Reading a designed interface: a minibinder against Cmr5

The target is the type III-B CRISPR module-associated protein Cmr5 from Euryarchaeota, part of an RNA-guided defense system against foreign genetic material. The binder is a minibinder of 86 residues. Every structure and every ranking here is a model's prediction, not a measurement, so experiments could disagree.

Target sequence: MRTLEQIRAEFAYKKINEVKGKPFESEYARYVKNASAMILINGLGNTLAFYLSKSKKKDDESEEENAYSTLYKHINEWLNERCFCSGDAIEWIIETDSTKVFQVTQDVLALLNWMKKFAKATLKEDEDGR
Starting design: SLSYREQLVLILRELEASDNEAYRNLARELIPVVQSSKKSSAEIDSAIRQGFAKIALDDDSDNTNHFDSKHINRMMILHEQYKREQ

Modelled complex:
């Protein structure tokens, strides 16, 4: 039988490998490294809203695949796979009791621990930030 | 029954017994903050969250997988309950 930690590790490994080789790889590595701290300081909902606000090109408002949109998508997919929500994570958080959101936040923090470890081991961290 | 601050100290005493040195040190730093009559509940909650966030960032240096989300979640729930009662 597989433990929940093994399931989180498998998910994290798959998602980090999706990012490997992408033009935003190093940015994603920085952002996922800091995601747990952002969630602890600002909350899960505010953190996801921040990622969503950064997922558009500044010069034409079109949606784009970038580090922020990808990180948002990965967390959202996890929430969907855990059956916490069936659609958009921010919409779910807005409508959900704060005690449940805090419990789900614990699950996301456990996932992010695996994601940052695999990102550190696998992704090129910094072409320009060191 | 126990007050908000007393319940936080009990959780921090559990954390002080952690196998992980970073969490033991954090607990020792936070207990006097929680017990200070000069700190508001918002200041206490902020100090707790910032302490855990610092450890979350430092996990990279030790290649460890031991982030403790359970204790921080319990303390965050206590603060939400305290605010609702005010």
């Amino acid at each position: 039988m597989r433990t929940l930690e093994q399931i989180r590790a498998e998910f994290a490994y798959k998602k980090i490998n999706e990012v490997k080789g992408k033009p935003f790889e190093s940015e994603y590595a920085r952002y996922v490294k800091n995601a747990s701290a952002m969630i602890l300081i600002n909350g899960l909902g505010n953190t996801l809203a921040f990622y969503l606000s950064k997922s558009k090109k500044k010069d034409d408002e079109s949606e784009e695949e970038n580090a922020y949109s990808t990180l948002y998508k990965h967390i959202n997919e996890w929430l969907n796979e855990r059956c916490f929500c069936s659609g958009d994570a921010i919409e779910w958080i807005i409508e959900t009791d704060s005690t449940k959101v805090f419990q789900v936040t614990q699950d996301v923090l456990a996932l992010l621990n695996w994601m940052k470890k695999f990102a550190k081991a696998t992704l090129k961290e910094d072409e320009d930030g060191r | 029954s126990l007050s908000y601050r007393e319940q936080l100290v009990l959780i921090l005493r559990e954390l002080e017994a952690s196998d992980n040195e970073a969490y033991r040190n954090l607990a020792r730093e936070l207990i006097p903050v929680v017990q200070s009559s000069k700190k508001s509940s918002a200041e206490i909650d902020s100090a707790i969250r910032q302490g855990f966030a610092k450890i979350a960032l430092d996990d990279d240096s030790d290649n460890t997988n031991h982030f403790d989300s359970k204790h921080i979640n319990r303390m965050m729930i206590l603060h939400e309950q305290y605010k609702r009662e005010q």

The starting design was predicted to sit on target helices, with helices 3 and 4 of the binder doing most of the work. On helix 3, binder Arg49 hydrogen-bonded to the backbone of target Leu40, Ala53 packed against target Ala37 and Ile41, and Leu57 lay against target Asn34 and Ala37. On helix 4, binder Phe67 and Ile72 met target Leu40, Ser69 met Leu109, Asn73 met Gln106, and Met76 and Glu80 met Phe102. Near the end of the chain, binder Arg84 hydrogen-bonded to target Ser98. Each design below changed one or two residues of the best design so far, and its edits were kept only if it ranked higher.

Design 1. L57W on helix 3 was combined with K70L on helix 4. The design ranked lower than the best design so far, which stayed the starting design. Leu57 had packed against target Asn34 and Ala37, while Lys70 only brushed target Gln106. The new interface was not predicted firmly enough to read its contacts. Tryptophan's bulk may have been hard to fit beside Asn34 and Ala37, but K70L was not tested separately.

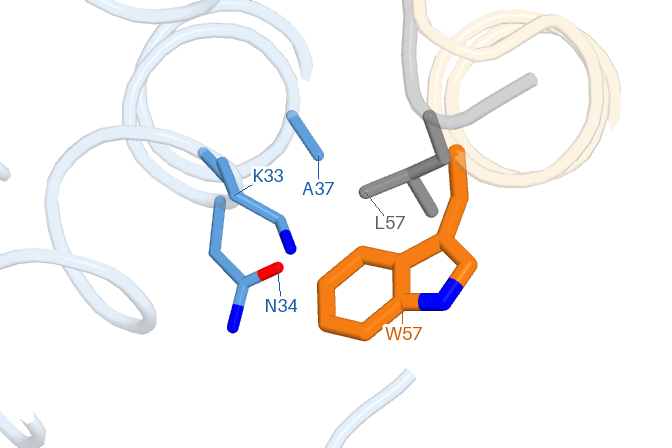
Close-up of L57W, with the old side chain in gray, the new one in orange, and target residues Lys33, Asn34 and Ala37 in blue. These views use one predicted model apiece and draw its polar contacts as dashes; the text counts only contacts that most of the models share.

Design 2. F52A on helix 3 was paired with K70I on helix 4. The ranking was essentially unchanged, so neither edit was kept. Both positions had only slight contact with the target, position 52 with Leu40 and position 70 with Gln106, and that remained so. Elsewhere, binder Ser69 and Asn73 gained hydrogen bonds to target Asn113 and Gln106, while binder Phe67 and Ile72 lost their packing against Leu40. These gains and losses may have offset each other.

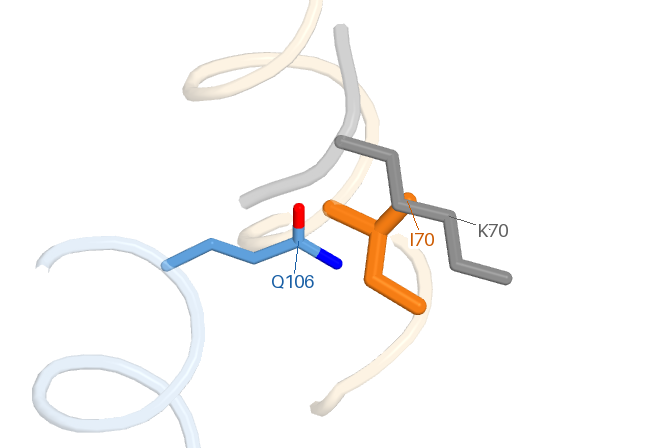
Close-up of K70I, showing target residue Gln106.

Design 3. H66E and N73F, both on helix 4, were made together. This design was far superior by the score and became the best design so far. Asn73 had packed only against target Gln106; Phe73 reached Phe102, Thr105, Gln106 and Leu109. Position 66 moved from light contact with target Asn113 and Lys117 to light contact with Gln106. A large aromatic side chain probably suits this partly greasy patch better than a polar one, but the whole pose shifted and the two edits were not separated.

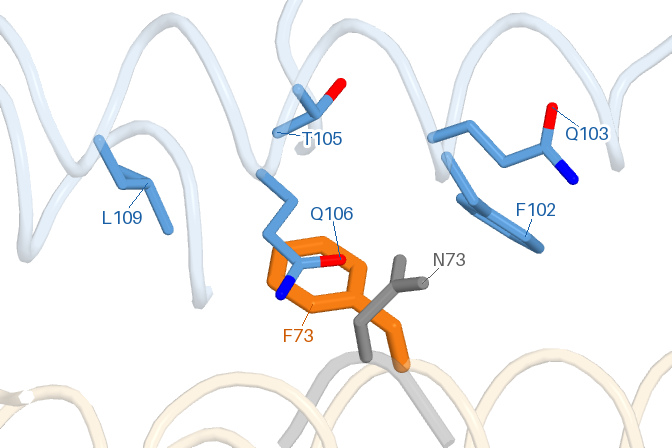
Close-up of N73F, showing target residues Phe102, Gln103, Thr105, Gln106 and Leu109.

Design 4. S69I was made alone on helix 4. It was predicted to weaken binding, and serine was retained. Ser69 had hydrogen-bonded to target Gln106; Ile69 packed against Gln106 and Leu109 instead. Binder Arg84 also lost its salt bridge with target Asp97. Isoleucine's side chain cannot hydrogen-bond, so the added greasy contact may not have repaid what was lost.

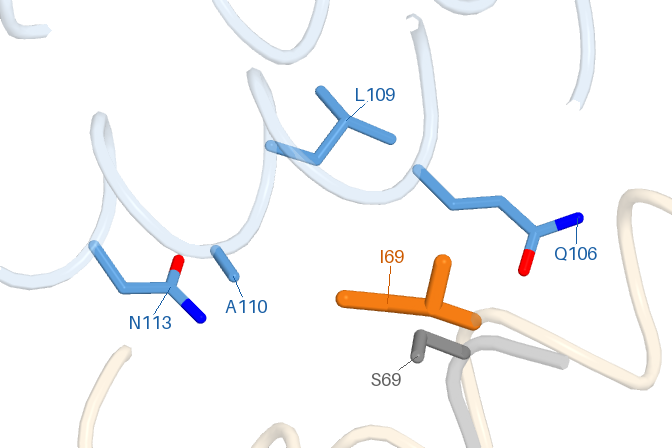
Close-up of S69I, showing target residues Gln106, Leu109, Ala110 and Asn113.

Design 5. E66D and I77W, both on helix 4, came next. The pair was inferior by the score and was dropped. Glu66 had touched target Gln106 lightly, and the shorter Asp66 made no lasting contact. Residue 77 stayed packed against target Phe102 as tryptophan, but binder Ile72 lost Leu40 and Phe73 lost Thr105. Arg84 gained a hydrogen bond to target Thr99. Tryptophan's size may have disturbed its neighbors, though E66D could have contributed.

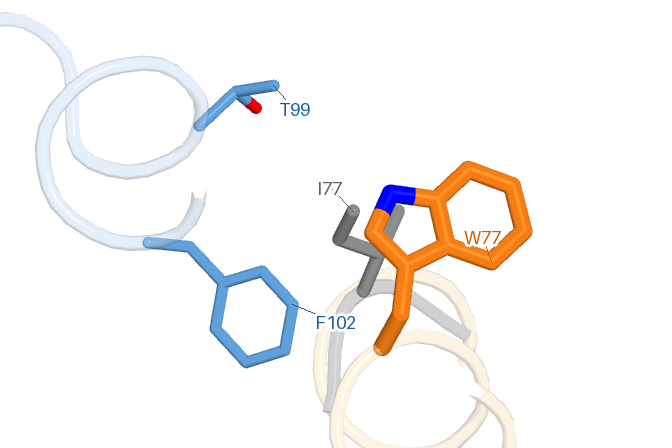
Close-up of I77W, showing target residues Thr99 and Phe102.

Design 6. F73I revisited helix 4 as a single edit. It ranked higher and became the best design so far, replacing Phe73 but keeping Glu66. Ile73 still packed against target Phe102, Thr105 and Gln106, giving up only Leu109. Binder Glu80 gained packing and a hydrogen bond at target Ser98, and the backbone of Thr64 bonded to target Asn113. A smaller greasy side chain may have let the surrounding contacts settle better.

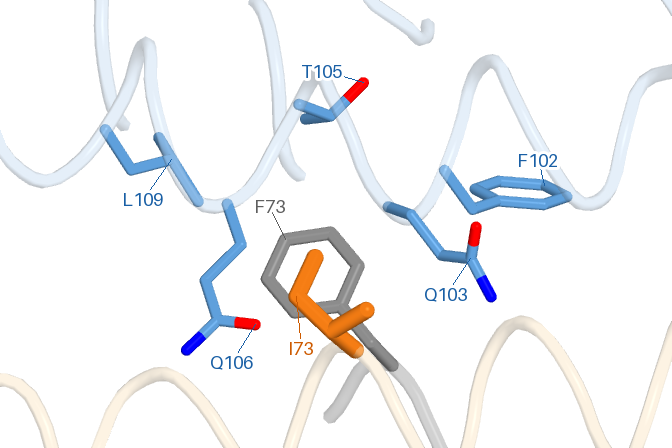
Close-up of F73I, showing target residues Phe102, Gln103, Thr105, Gln106 and Leu109.

Design 7. S69I was tried again, now beside Ile73. It ranked far lower, and Ser69 stayed. In this background Ser69 had only light contact with target Gln106, and the isoleucine version gave no pose reliable enough to interpret. Serine is small and polar, so the bulkier, greasy replacement may simply be unwelcome here, a reading that fits both attempts at this position.

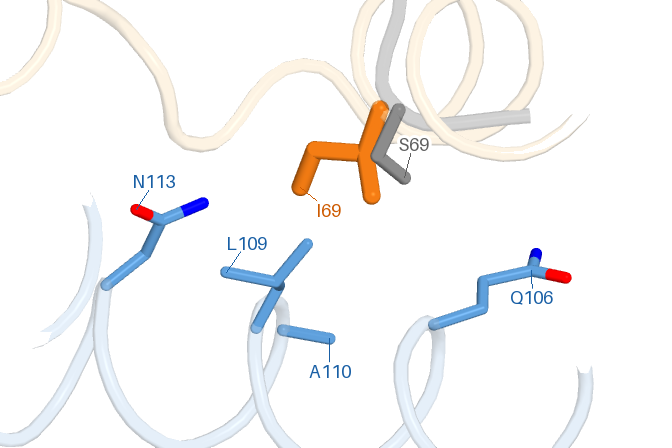
Close-up of S69I in the later background, showing target residues Gln106, Leu109, Ala110 and Asn113.

Design 8. D62Q, in the loop before helix 4, was combined with I73S on the helix. Binding was predicted to weaken greatly, and both edits were discarded. Asp62 had formed a salt bridge with target Lys117, and Ile73 had packed against Phe102, Thr105 and Gln106. No dependable contacts could be read afterward. Glutamine lacks aspartate's charge and serine offers little greasy surface, so either edit could have done harm.

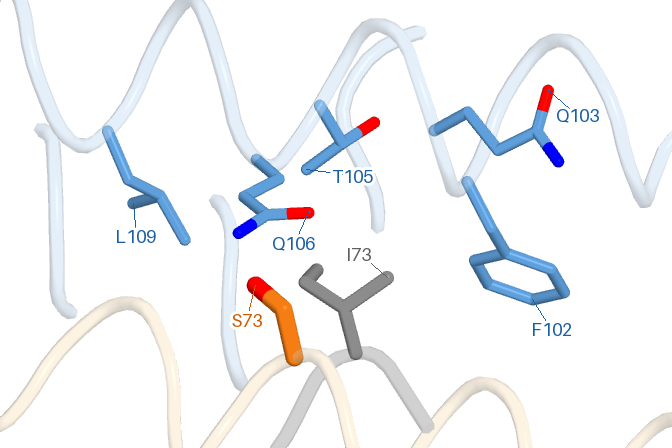
Close-up of I73S, showing target residues Phe102, Gln103, Thr105, Gln106 and Leu109.

Design 9. R49I replaced the arginine on helix 3. On its own, this edit sent the design far down the ranking, so Arg49 was kept. The arginine side chain had hydrogen-bonded to the backbone of target Leu40; with isoleucine, the model settled on no trustworthy interface. Isoleucine cannot make that bond through its side chain, which is a likely reason for the loss.

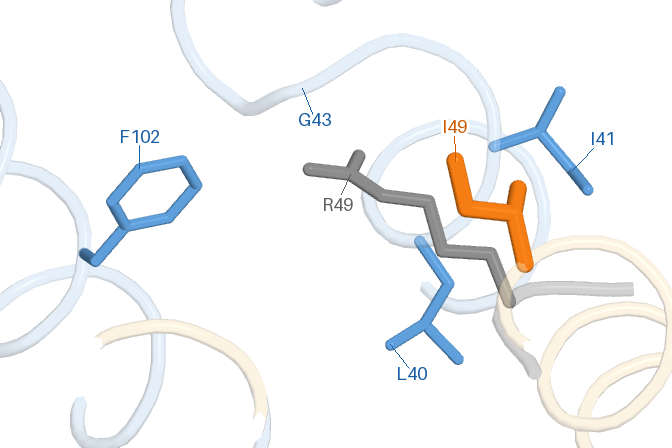
Close-up of R49I, with the variant laid onto the earlier design's pose, showing target residues Leu40, Ile41, Gly43 and Phe102.

Design 10. A53G trimmed a helix 3 side chain to nothing. The result was far inferior by the score, and alanine remained. Ala53 had packed against target Ala37 and Ile41; Gly53 kept only faint contact there and with Leu40. Binder Ala56 gained packing on Ala37, but Gln50 lost Ile41 and Ile77 lost Thr99. Even one methyl group appears to matter at this close, greasy contact.

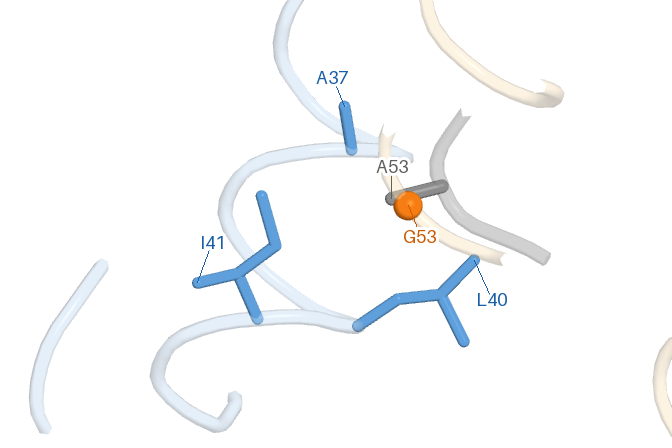
Close-up of A53G, showing target residues Ala37, Leu40 and Ile41.

Design 11. D62E lengthened the acidic side chain in the loop. The ranking barely moved, and Asp62 was kept. Asp62's salt bridge with target Lys117 disappeared, and Glu62 held no lasting contact, while neighboring Asn63 packed against Lys117. That replacement contact may have made up for the lost one.

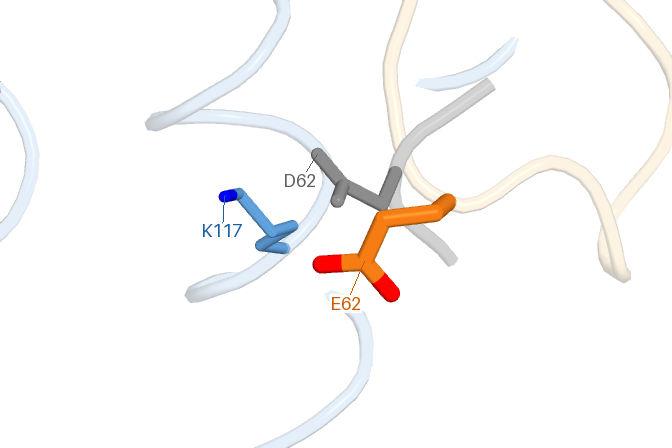
Close-up of D62E, showing target residue Lys117.

Design 12. D62A in the loop was joined by M76E on helix 4. This design ranked far lower, and neither edit survived. Ala62 lost the salt bridge with target Lys117. Met76 had packed against Leu40 and Phe102, which Glu76 only grazed, and binder Gln50, Ile77 and Glu80 lost contacts too. A charged group is a poor match for greasy Leu40 and Phe102, so M76E is a plausible culprit, though not an isolated one.

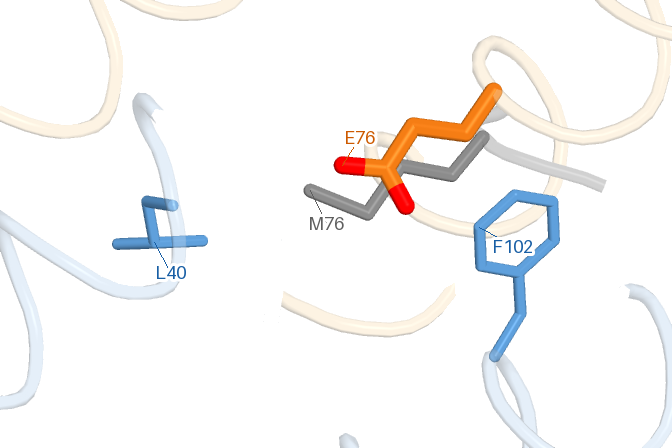
Close-up of M76E, showing target residues Leu40 and Phe102.

Design 13. N25D on helix 2 was made with T64I in the loop before helix 4. The pair was predicted to strengthen binding, and both edits were carried forward. Residue 25 touched nothing on the target before or after, and residue 64 kept its backbone hydrogen bond to target Asn113. Binder Asn63 gained packing on Asn113, while Glu80 lost its hydrogen bond to Ser98. These contacts do not clearly explain the gain, nor show which edit produced it.

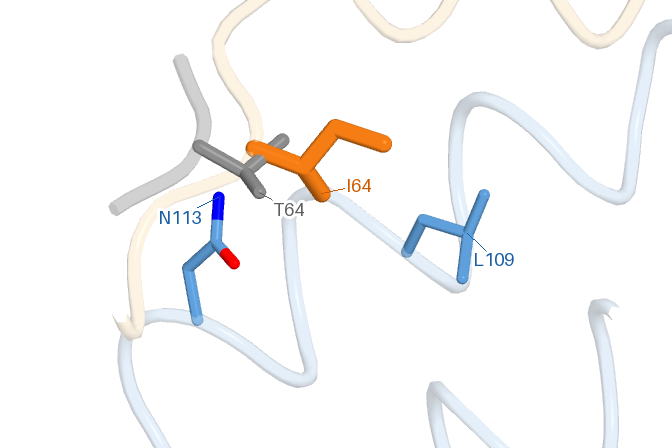
Close-up of T64I, showing target residues Leu109 and Asn113.

Design 14. N63G changed the neighboring loop residue. It was superior by the score and became the best design so far. Asn63 had packed against target Asn113; Gly63 only skimmed Asn113 and Lys116. Around it, the backbones of binder Asp58 and Asp59 gained hydrogen bonds to Lys116 and Lys120, and Ile64 packed against Leu40, though Ile72 no longer did. Removing a side chain may have given the loop room to come closer.

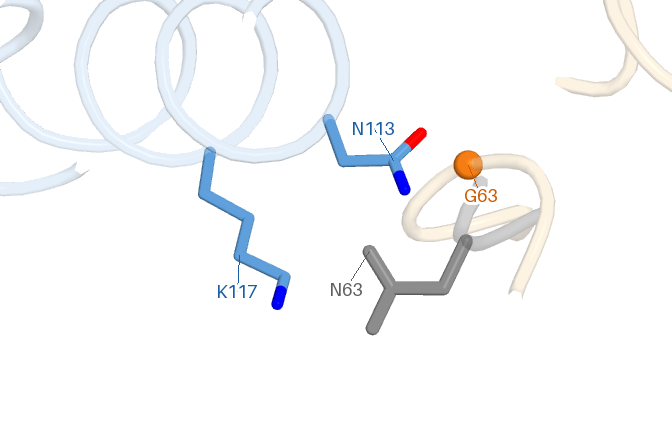
Close-up of N63G, showing target residues Asn113 and Lys117.

Design 15. E66F and I72D, both on helix 4, were introduced together. The design fell far down the ranking and was rejected. Glu66 had lightly touched target Gln106, and Ile72 had lightly touched Leu40. The new pose was too uncertain for contacts to be compared. Aspartate's charge is ill suited to greasy Leu40, but E66F may share the blame.

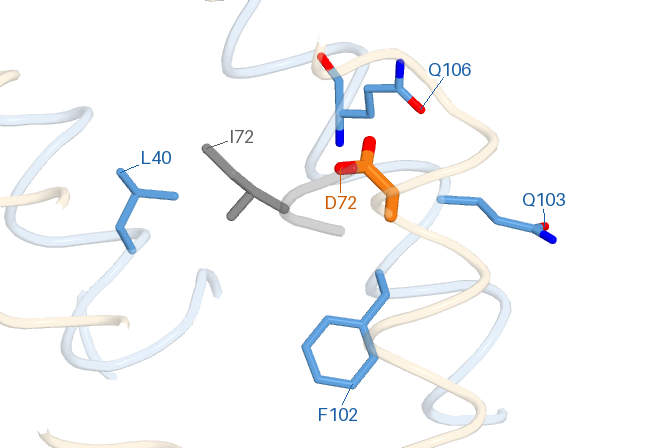
Close-up of I72D, with the variant laid onto the earlier design's pose, showing target residues Leu40, Phe102, Gln103 and Gln106.

Design 16. D59Q was a single edit in the loop after helix 3. It was predicted to weaken binding, so Asp59 was kept. Asp59 had formed a salt bridge with target Lys33 and a backbone hydrogen bond to Lys120; Gln59 held neither. Asp58 also lost its backbone bond to Lys116, although Ser61 packed against Lys120. Glutamine is uncharged and cannot form a salt bridge with lysine, which probably contributed.

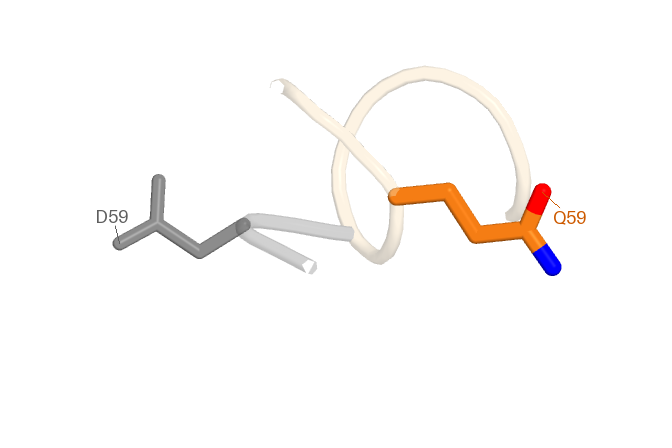
Close-up of D59Q, with the old binder laid onto the new pose and no target residue close enough to be drawn.

Design 17. E66P and I77G were both placed on helix 4. Together they ranked far lower and were not kept. Pro66 touched target Gln106 as lightly as Glu66 had. Ile77 had packed against Thr99 and Phe102, whereas Gly77 only grazed Phe102. Ile72 regained Leu40, but binder Ala56, Met76 and Glu80 each lost a contact. Losing a greasy side chain beside Phe102 likely hurt, though E66P was not isolated.

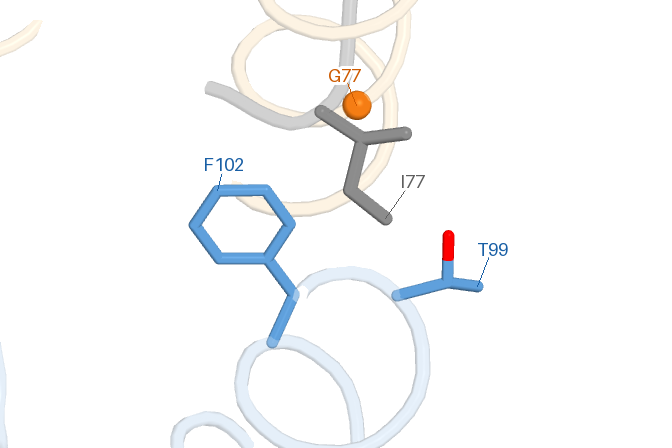
Close-up of I77G, showing target residues Thr99 and Phe102.

Design 18. A56L on helix 3 was paired with I77V on helix 4. The ranking was about level, so the best design so far stood. Leu56 reached target Ser36, Ala37 and Leu40 and gained a backbone hydrogen bond to Lys116, whereas Ala56 had met only Ala37. Val77 kept Phe102 but lost Thr99, and Asp59 lost its salt bridge with Lys33. Added greasy contact may have been balanced by these losses.

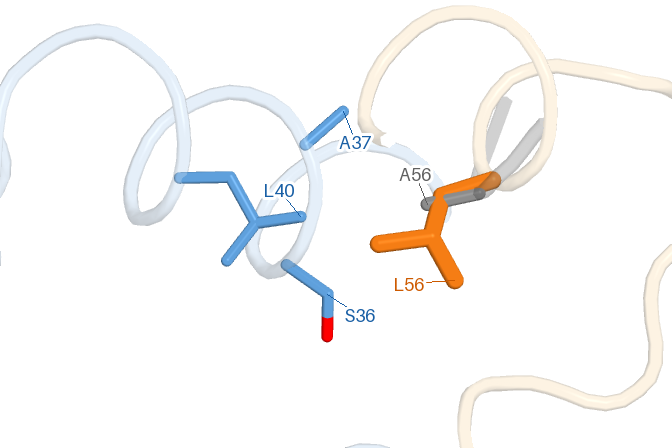
Close-up of A56L, showing target residues Ser36, Ala37 and Leu40.

The overall best was therefore design 14. It carries N25D, N63G, T64I, H66E and N73I relative to the starting design, and it ranked far higher than that start.

Final design: SLSYREQLVLILRELEASDNEAYRDLARELIPVVQSSKKSSAEIDSAIRQGFAKIALDDDSDGINEFDSKHIIRMMILHEQYKREQ

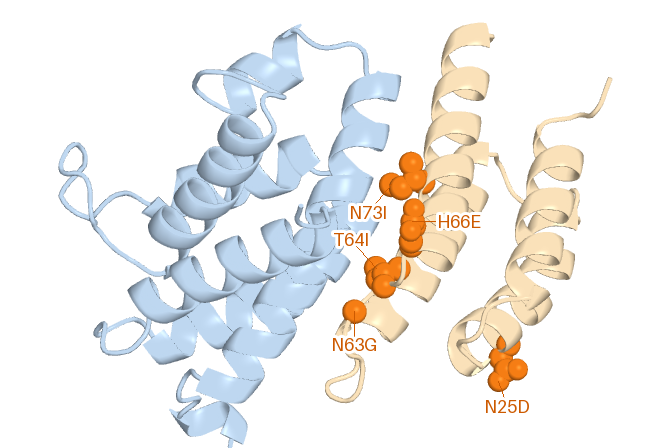
The whole final complex, with the target in pale blue, the binder in pale orange, and side chains that differ from the start as orange spheres.

What does this target want from a binder? The predictions favor a greasy center with polar and charged contacts around it. On helix 3, Arg49 should stay, for its side-chain bond to the Leu40 backbone, and position 53 wants alanine, since glycine was much worse. Leu57 fills the space by Asn34 and Ala37; tryptophan there did poorly, though in company.

On helix 4, position 73 favors a greasy side chain against Phe102, Thr105 and Gln106, with isoleucine ahead of phenylalanine. Positions 76 and 77 also face Phe102 and appear to want medium-sized greasy residues; glutamate at 76, and tryptophan or glycine at 77, appeared only in losing pairs, while valine at 77 was in a pair that held level. Position 69 should stay a small, polar serine, because isoleucine failed twice on its own.

The loop between these helices faces target lysines. Asp59 is favored for its pairing with Lys33, and glycine at 63 seems to help nearby backbones reach Lys116 and Lys120. Asp62 matters less clearly, since glutamate did equally well there without the salt bridge. Isoleucine at 64 came with a gain, but N25D came with it. Arg84, near Asp97 and Ser98, was never edited, so its importance remains a guess.

Above all, the predictions advise against putting charge or excess bulk into the greasy center, or stripping away its side chains.